The target is aspartyl-tRNA amidotransferase from Candidatus Magasanikbacteria.

Target sequence: MSIRNDSKIMSLKVILLEDQKAAMKARDSEKLSVLRMLASEIKNKEIDAKQELDDSAIIKVIGSQVKKLKDALQDFVSAGRSDLQEQTQKEIEILNAYLPEQMSEEKLRELVMNIIAEVSANGKEDFPKVMGLAMQRTQGVADGNQVKEIVMQLLET

Starting binder, the first incumbent: SKIEELKEILEELHDLLAEAIKAQKRLNKIRDKGYEAFEGDEEKLEELFEISTDAQGKMFKLTIGIRPLIVMVRREIDKLEEEEAKQ

In silico complex, binder last:
């Protein structure tokens, strides 16, 4: 059943806004800074797209930020910068709270194999159909580049 | 050498990021003192929070922007070191 006319519909955008308000009341400046940055990135994406972002698009924005932080974290560990390491990990933890649990590579491969069997895909010419279903079914729980690589790999066999 | 130049740049970027983070934390401490100084004055507390939060957000965006530069420089160092190891 579609939920309409209920101001308590808990879309991710609403959750982020409510958590921003709660961080303000709690004077939690670190969490507030992260959430305000997300709000700014979401707004920029909405201006560019000329429409509001749905939950899957917001999850992609959050995931992109987490990836950037994790890439930098690798350097901080290698460089022995524990100060940068600790701060970066705190920021990752705040963002991770809004991401769904990510699908393992093993489960992603299984899902793609099931899709291939479901639509009787035989090769690269079926890539768009398999890829479309895979992206739809992994929205928010798998990296799109990883899905693409796995679909390509499994359609080549 | 180019590798040594990039390693020096990387160290400077690490220090710059650490300084930005320290500045963010200092702003938080200043704001906390302001909350105590303006206790009981709801209008001043709201104004302090809005202004300091805006400043904090801009400083946070700076730290977000510095990190991709760090990753780019590190990857170039790794690439050049790998190329040297093959020779």
């Amino acid at each position: 059943m579609s939920i309409r006319n209920d101001s308590k519909i808990m879309s991710l955008k609403v959750i982020l806004l409510e958590d921003q308000k709660a961080a303000m009341k709690a004077r939690d400046s670190e969490k507030l800074s992260v959430l305000r940055m997300l709000a700014s990135e979401i707004k920029n994406k909405e201006i560019d797209a000329k429409q509001e972002l749905d939950d899957s698009a917001i999850i992609k924005v959050i995931g992109s930020q987490v990836k950037k932080l994790k890439d930098a974290l690798q350097d901080f560990v290698s460089a022995g910068r524990s100060d940068l390491q600790e701060q970066t990990q705190k920021e990752i933890e705040i963002l991770n709270a809004y991401l769904p649990e990510q699908m393992s590579e093993e489960k992603l491969r299984e899902l793609v194999m099931n899709i291939i069997a479901e639509v009787s895909a035989n090769g690269k010419e079926d890539f768009p159909k398999v890829m479309g279903l895979a992206m739809q079914r992994t929205q928010g729980v798998a990296d799109g580049n990883q899905v693409k690589e796995i679909v390509m790999q499994l359609l080549e066999t | 050498s180019k590798i040594e130049e990039l390693k020096e740049i990387l160290e400077e970027l690490h220090d710059l990021l650490a300084e930005a983070i320290k500045a963010q934390k200092r702003l938080n401490k200043i704001r906390d003192k302001g909350y105590e100084a303006f206790e009981g004055d709801e209008e001043k507390l709201e104004e302090l929070f809005e202004i300091s939060t805006d400043a904090q957000g801009k400083m946070f965006k700076l730290t977000i922007g510095i990190r991709p530069l760090i990753v780019m420089v590190r990857r170039e160092i790794d690439k050049l070191e790998e190329e040297e190891a093959k020779q």

Every structure and every binding outcome below was computed by a model; none was measured in an experiment.

## Variant 1: His14Arg, Asp54Glu

The substitutions were His14Arg on the binder's first helix and Asp54Glu on its second. As a result of the pair, predicted affinity increased, and this variant became the incumbent. His14 had hydrogen-bonded to the target's Asp75 and lain against its Phe76, Arg81 and Leu84. Arg14 formed a salt bridge with Asp75, kept Arg81 and Leu84, and reached Ala79. Residue 54 had no steady target contact before or after. The likelier source of the gain is therefore arginine's positive charge facing Asp75, though the two substitutions were not separated.

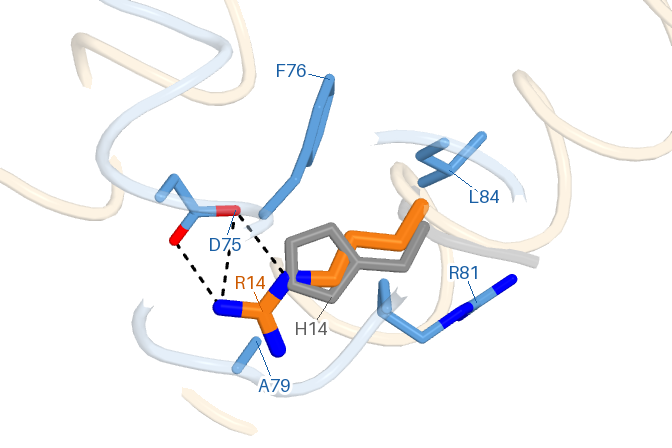
Close-up of His14Arg with target residues Asp75, Phe76, Ala79, Arg81 and Leu84; the old side chain is gray, the new one orange and the target's residues blue. In every panel, a dashed line is a polar contact in that particular model; the text follows the consensus of the predictions, so the two can differ.

## Variant 2: Lys25Thr, Ile70Glu

Lys25Thr fell on helix 1 and Ile70Glu on helix 2. In this variant, predicted recognition of the target was far poorer, and the incumbent stayed. Lys25 had hydrogen-bonded to the target's Gln87; Thr25 made no steady contact. Ile70 had rested on Asp75 and Phe76, and Glu70 still did, but now with its negative charge near that of Asp75. Arg14 also lost its salt bridge with Asp75. Repulsion at Asp75 probably contributed, alongside the lost Lys25 contact.

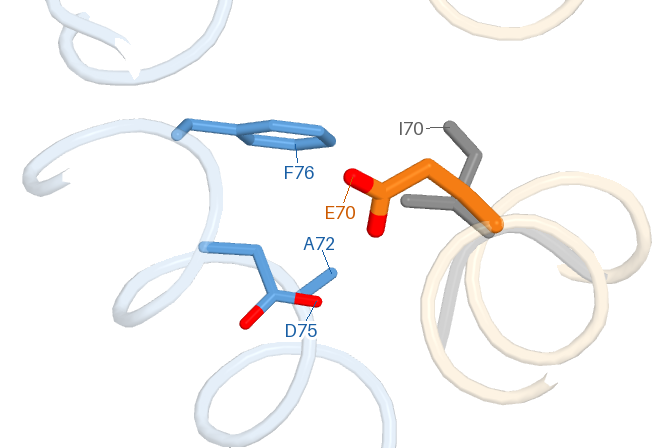
Close-up of Ile70Glu with target residues Ala72, Asp75 and Phe76.

## Variant 3: Leu10Arg, Leu17Tyr, Lys25Val, Ile64Leu

Three substitutions lay on helix 1 (Leu10Arg, Leu17Tyr, Lys25Val) and one on helix 2 (Ile64Leu). In this binder, the set was predicted to reduce binding, so the incumbent stayed. Tyr17 kept Leu17's contacts with the target's Phe76 and Leu84, Arg10 touched Asp75 as faintly as Leu10 had, and Leu64 gained a firmer hold on Met37. Against that, Val25 lost the hydrogen bond to Gln87, which a nonpolar side chain cannot make, and the binder's Arg74 lost its salt bridge with Asp75. Those polar losses may explain the drop, but no single substitution can be blamed.

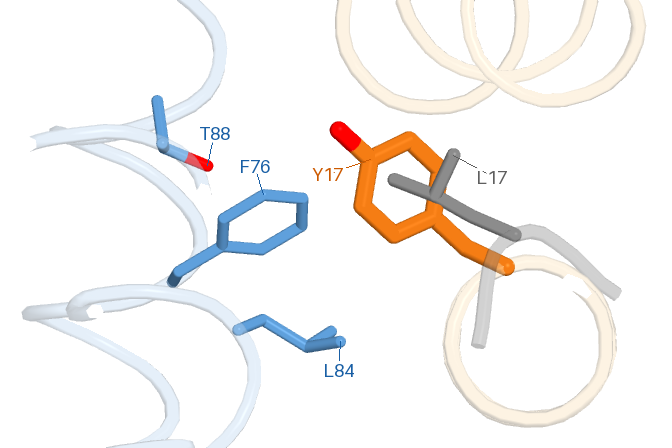
Close-up of Leu17Tyr with target residues Phe76, Leu84 and Thr88.

## Variant 4: Leu10Glu, Asn28Ile

Both substitutions, Leu10Glu and Asn28Ile, were on helix 1. As a result of the pair, predicted affinity decreased greatly, and the incumbent was kept. Leu10 had only brushed the target's Asp75, while Asn28 had sat against Ser29. The variant gave no binding pose that could be trusted, so its new contacts are unknown. A negative Glu10 near Asp75 would be expected to be unfavorable, but the share owed to Asn28Ile remains open.

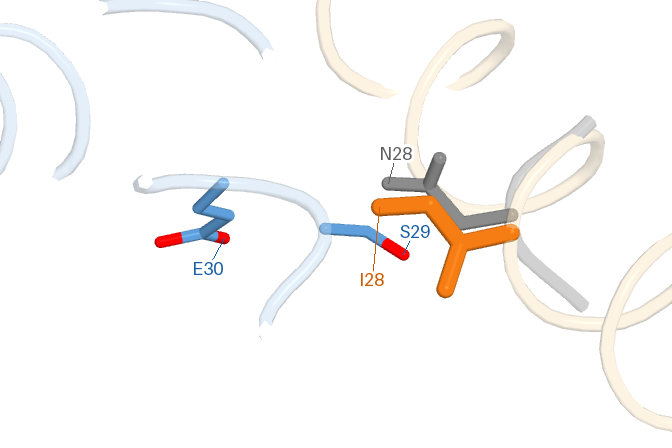
Close-up of Asn28Ile, laid onto the earlier design's pose, with target residues Ser29 and Glu30.

## Variant 5: Lys25Ser, Arg31Thr, Tyr35Trp, Arg67Val

Lys25Ser, Arg31Thr and Tyr35Trp changed helix 1; Arg67Val changed helix 2. In this variant, predicted recognition of the target was far poorer, leaving the incumbent in place. The whole binder shifted. Trp35 moved from the target's Arg27 to Met24, Leu32 and Arg36, and Thr31 made only a faint contact. Ser25 lost the bond to Gln87. Val67 kept Ala72 but gave up Leu69 and the salt bridge with Glu91, as an uncharged side chain must. With four substitutions and a moved pose, the cause cannot be assigned.

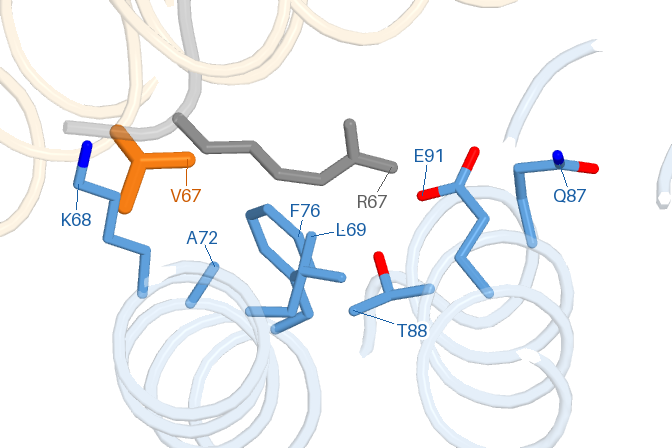
Close-up of Arg67Val with target residues Lys68, Leu69, Ala72, Phe76, Gln87, Thr88 and Glu91.

## Variant 6: Arg67Ser

Here Arg67Ser, on helix 2, stood alone. In this binder, it was predicted to reduce binding, and the incumbent stayed. Arg67 had covered the target's Leu69 and Ala72 and paired with Glu91; Ser67 only grazed Lys68 and Ala72. Some neighbors found new contacts, including Phe49 with Leu32 and Ile64 with Leu69, but these evidently did not compensate. Serine is probably too short, and lacks the charge, to do arginine's work here.

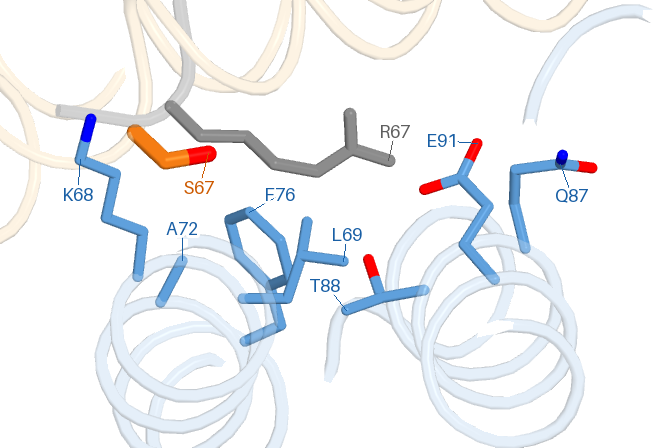
Close-up of Arg67Ser with target residues Lys68, Leu69, Ala72, Phe76, Gln87, Thr88 and Glu91.

## Variant 7: Lys25Gly, Asn28Leu, Arg67Lys, Ile70Tyr

Lys25Gly and Asn28Leu were on helix 1, Arg67Lys and Ile70Tyr on helix 2. As a result of the four, predicted affinity decreased greatly, and the incumbent stayed. All four positions had touched the target: Lys25 at Gln87, Asn28 at Ser29, Arg67 at Leu69, Ala72 and Glu91, and Ile70 at Asp75 and Phe76. No reliable pose emerged for the variant, so the contacts cannot show which substitution did the harm.

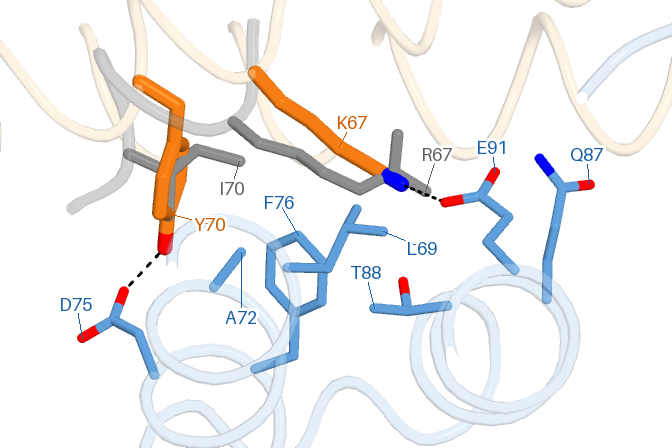
Close-up of Arg67Lys and Ile70Tyr with target residues Leu69, Ala72, Asp75, Phe76, Gln87, Thr88 and Glu91.

## Variant 8: Leu17Val, Gln56Glu, Ile64Leu, Arg74Lys

Leu17Val sat on helix 1; Gln56Glu, Ile64Leu and Arg74Lys sat on helix 2. In this variant, predicted recognition of the target was intact, with no gain, so the incumbent stayed. Val17 kept the target's Leu84 but lost Phe76, Glu56 touched Ser33 without the former hydrogen bond, and Lys74 lost the salt bridge with Asp75. In return, Leu64 covered Met37 and Leu69, and the binder's Lys61 paired with Glu41. Gains and losses may have balanced.

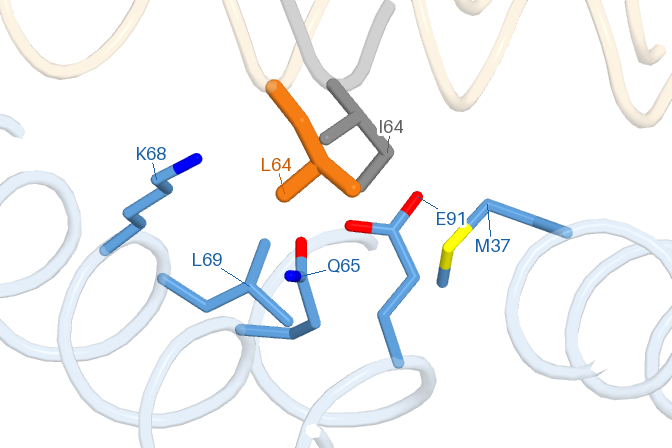
Close-up of Ile64Leu with target residues Met37, Gln65, Lys68, Leu69 and Glu91.

## Variant 9: Asp32Glu

Asp32Glu, on helix 1, was tested alone. In this binder, it was not predicted to alter binding, and the incumbent stayed. Neither side chain had a steady target contact, and both carry a negative charge, which fits the flat result.

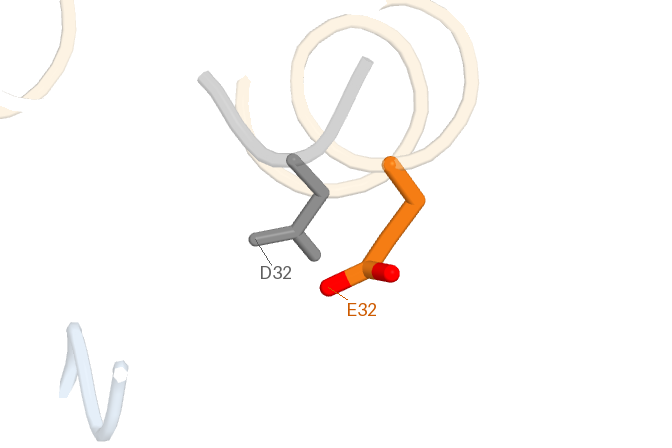
Close-up of Asp32Glu, with no target residue close enough to be drawn.

## Variant 10: Arg14Tyr, Phe60Leu

Arg14Tyr altered helix 1 and Phe60Leu altered helix 2. As a result of the pair, predicted affinity decreased greatly, and the incumbent stayed. Tyr14 kept the target's Ala79, Arg81 and Leu84 and added Phe76, but lost the salt bridge with Asp75. Leu60 kept Val34, Met37 and Glu91 but lost Ser33. Nearby, Ile70 left Asp75, and Val71 left Asp71 and Ala72. Tyrosine's lack of positive charge may have mattered, but the smaller Leu60 shares the suspicion.

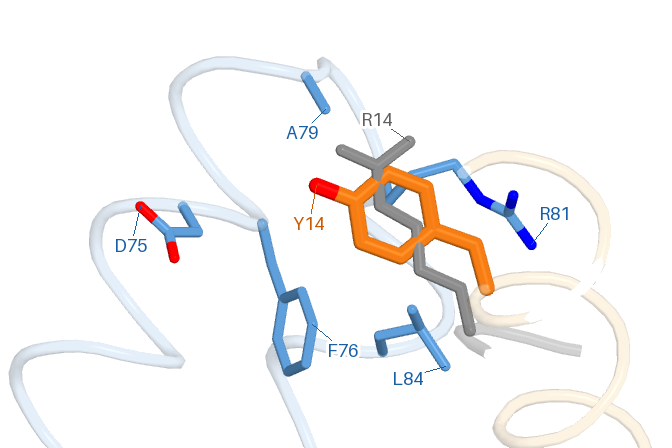
Close-up of Arg14Tyr with target residues Asp75, Phe76, Ala79, Arg81 and Leu84.

## Variant 11: Arg31Met, Asp32Glu, Lys61Gln, Lys79Arg

Arg31Met and Asp32Glu were on helix 1, Lys61Gln and Lys79Arg on helix 2. In this variant, predicted recognition of the target was better, and it became the incumbent. Gln61 hydrogen-bonded to the target's Ser40 and Glu41, where Lys61 had only grazed Ser40. Met31 lost a faint contact, Glu32 gained one, and residue 79 had none throughout. Elsewhere, Lys25 paired with Glu30, and Tyr35 exchanged Arg27 for Met24 and a hydrogen bond to Arg36, while Arg75 lost its salt bridge with Asp71. The new polar contacts plausibly helped, but the four substitutions were not separated.

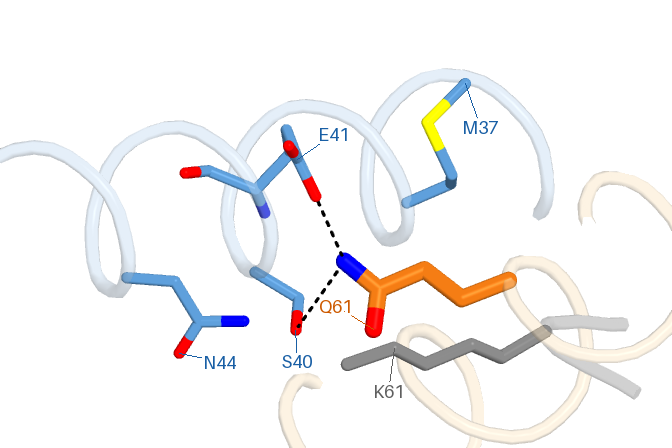
Close-up of Lys61Gln with target residues Met37, Ser40, Glu41 and Asn44.

## Variant 12: Pro68Val

Pro68Val, on helix 2, was a lone substitution. In this binder, it was predicted to boost binding, and the variant became the incumbent. Val68 rested on the target's Lys68 just as Pro68 had. The differences lay nearby: Arg67 reached Phe76 and Arg75 regained its salt bridge with Asp71, though Glu36 lost contact with Arg27. Valine suits a helix better than proline does, which may have helped the neighboring side chains settle.

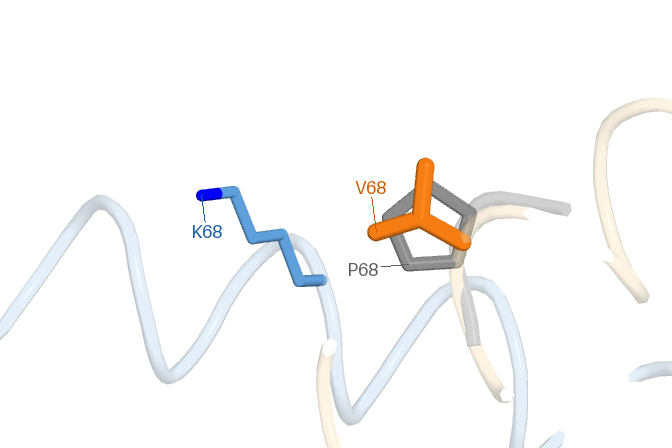
Close-up of Pro68Val with target residue Lys68.

## Variant 13: Glu32Met, Phe49Leu

Glu32Met was on helix 1, Phe49Leu on helix 2. As a result of the pair, predicted affinity held, and the incumbent stayed. Met32 made fuller contact with the target's Arg27 and Ser29. Leu49 kept Met24 but lost Leu17, Gln20 and Lys21, while its backbone hydrogen-bonded to Arg36. The gain at 32 may have offset leucine's smaller reach at 49.

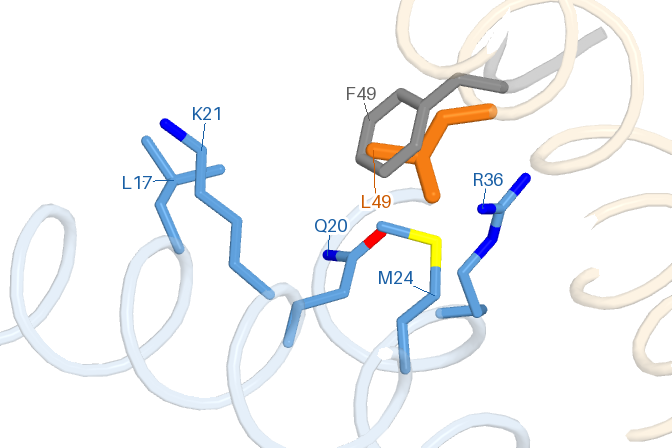
Close-up of Phe49Leu with target residues Leu17, Gln20, Lys21, Met24 and Arg36.

## Variant 14: Leu10Asn, Lys25Arg, Tyr35His, Val68Ile

Leu10Asn, Lys25Arg and Tyr35His changed helix 1; Val68Ile changed helix 2. In this variant, predicted recognition of the target was intact, and the incumbent stayed. Arg25 kept the hydrogen bond to the target's Gln87 but lost the salt bridge with Glu30, and His35 kept Met24 but lost its bond to Arg36. Asn10 still only brushed Asp75, and Ile68 covered Lys68 as Val68 had. The contacts do not explain why the polar losses cost nothing.

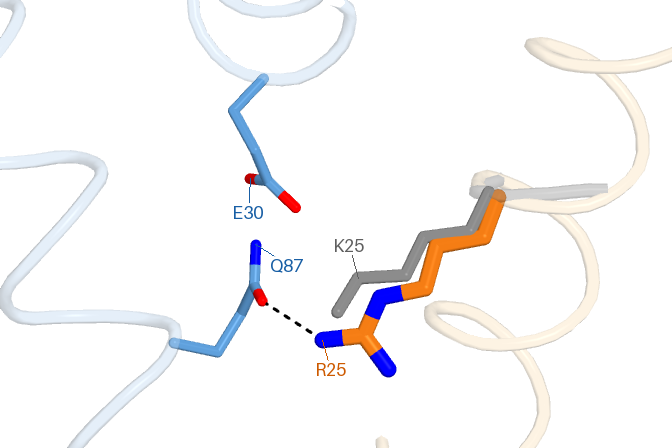
Close-up of Lys25Arg with target residues Glu30 and Gln87.

## Variant 15: Arg14Asn, Arg67Ile

Arg14Asn was on helix 1, Arg67Ile on helix 2. In this binder, the pair was predicted to reduce binding greatly, and the incumbent stayed. Asn14 kept only the target's Leu84, losing Asp75, Ala79 and Arg81. Ile67 kept only Ala72, losing Leu69, Phe76, Thr88 and Glu91. Two salt bridges vanished together, a likely reason for the fall, though their shares are unknown.

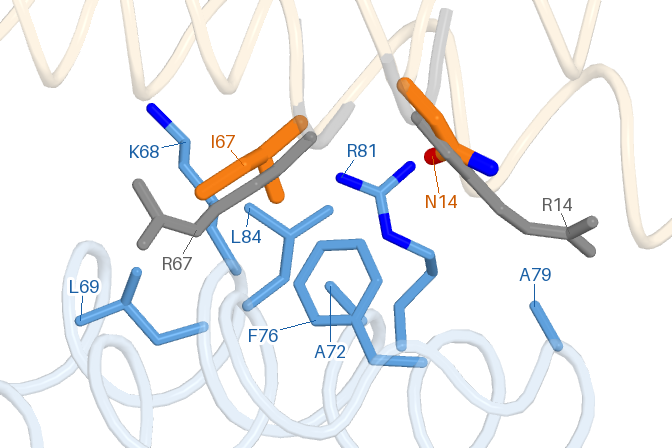
Close-up of Arg67Ile and Arg14Asn with target residues Lys68, Leu69, Ala72, Phe76, Ala79, Arg81 and Leu84.

## Variant 16: Asp15Pro, Arg67Lys

Asp15Pro was on helix 1, Arg67Lys on helix 2. As a result of the pair, predicted affinity decreased greatly, and the incumbent stayed. Lys67 lost only Leu69, keeping Ala72, Phe76, Thr88 and the salt bridge with Glu91. Pro15 lost the salt bridge with the target's Arg81, and Arg14 let go of Ala79 and Leu84. Proline, uncharged and poorly suited to a helix, is the likelier culprit, but the pair was not split.

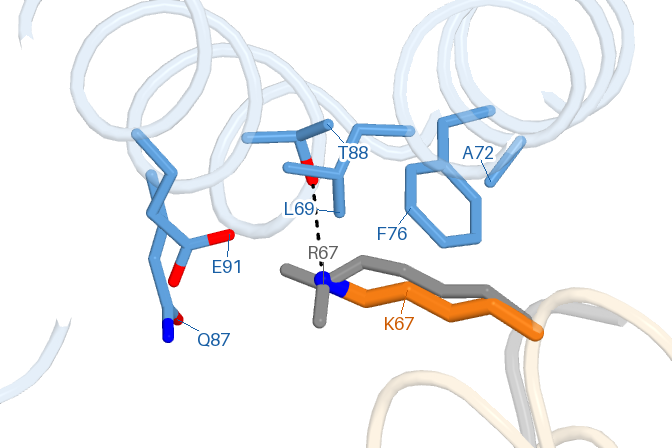
Close-up of Arg67Lys with target residues Leu69, Ala72, Phe76, Gln87, Thr88 and Glu91.

## What this target wants from a binder

The best design overall was the incumbent set by variant 12, predicted to bind far better than the start.

Final sequence: SKIEELKEILEELRDLLAEAIKAQKRLNKIMEKGYEAFEGDEEKLEELFEISTEAQGKMFQLTIGIRVLIVMVRREIDRLEEEEAKQ

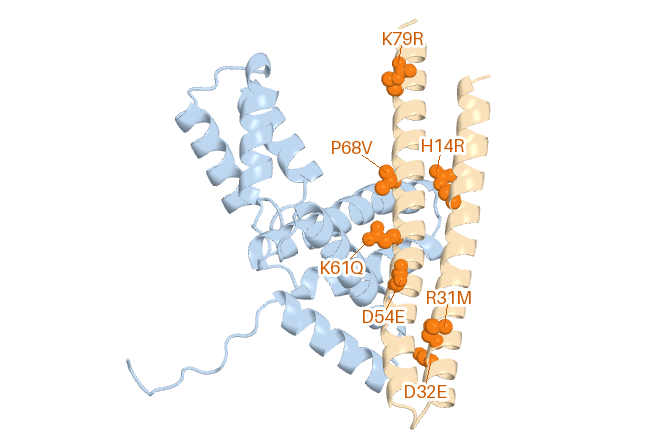
The whole final complex, target pale blue and binder pale orange, with the side chains that differ from the start as orange spheres.

The predictions favor a charged, well-filled interface across both binder helices. On helix 1, they favor arginine at 14, facing the target's Asp75, and an acid at 15, facing Arg81; the variants that removed either fell sharply, always with a second substitution present. At 25, a long, positively charged side chain that reaches Gln87 looks safest: arginine held in company, while every set with a smaller or nonpolar residue there fell.

On helix 2, arginine at 67 has the firmest support, since serine alone weakened predicted binding. It spans Leu69, Ala72 and Phe76 while meeting Thr88 and Glu91. Lysine's worth there is unsettled. Ile70 and Phe60 fill nonpolar contacts and are best kept, though their replacements were never tested alone. Valine at 68 was favored over proline on direct evidence, and isoleucine was tolerated.

Above all, the predictions advise against placing negative charge near Asp75, or proline within the contacting helices. Positions 17, 49 and 64 tolerated some nonpolar exchanges, but only within mixed sets, so that freedom is provisional.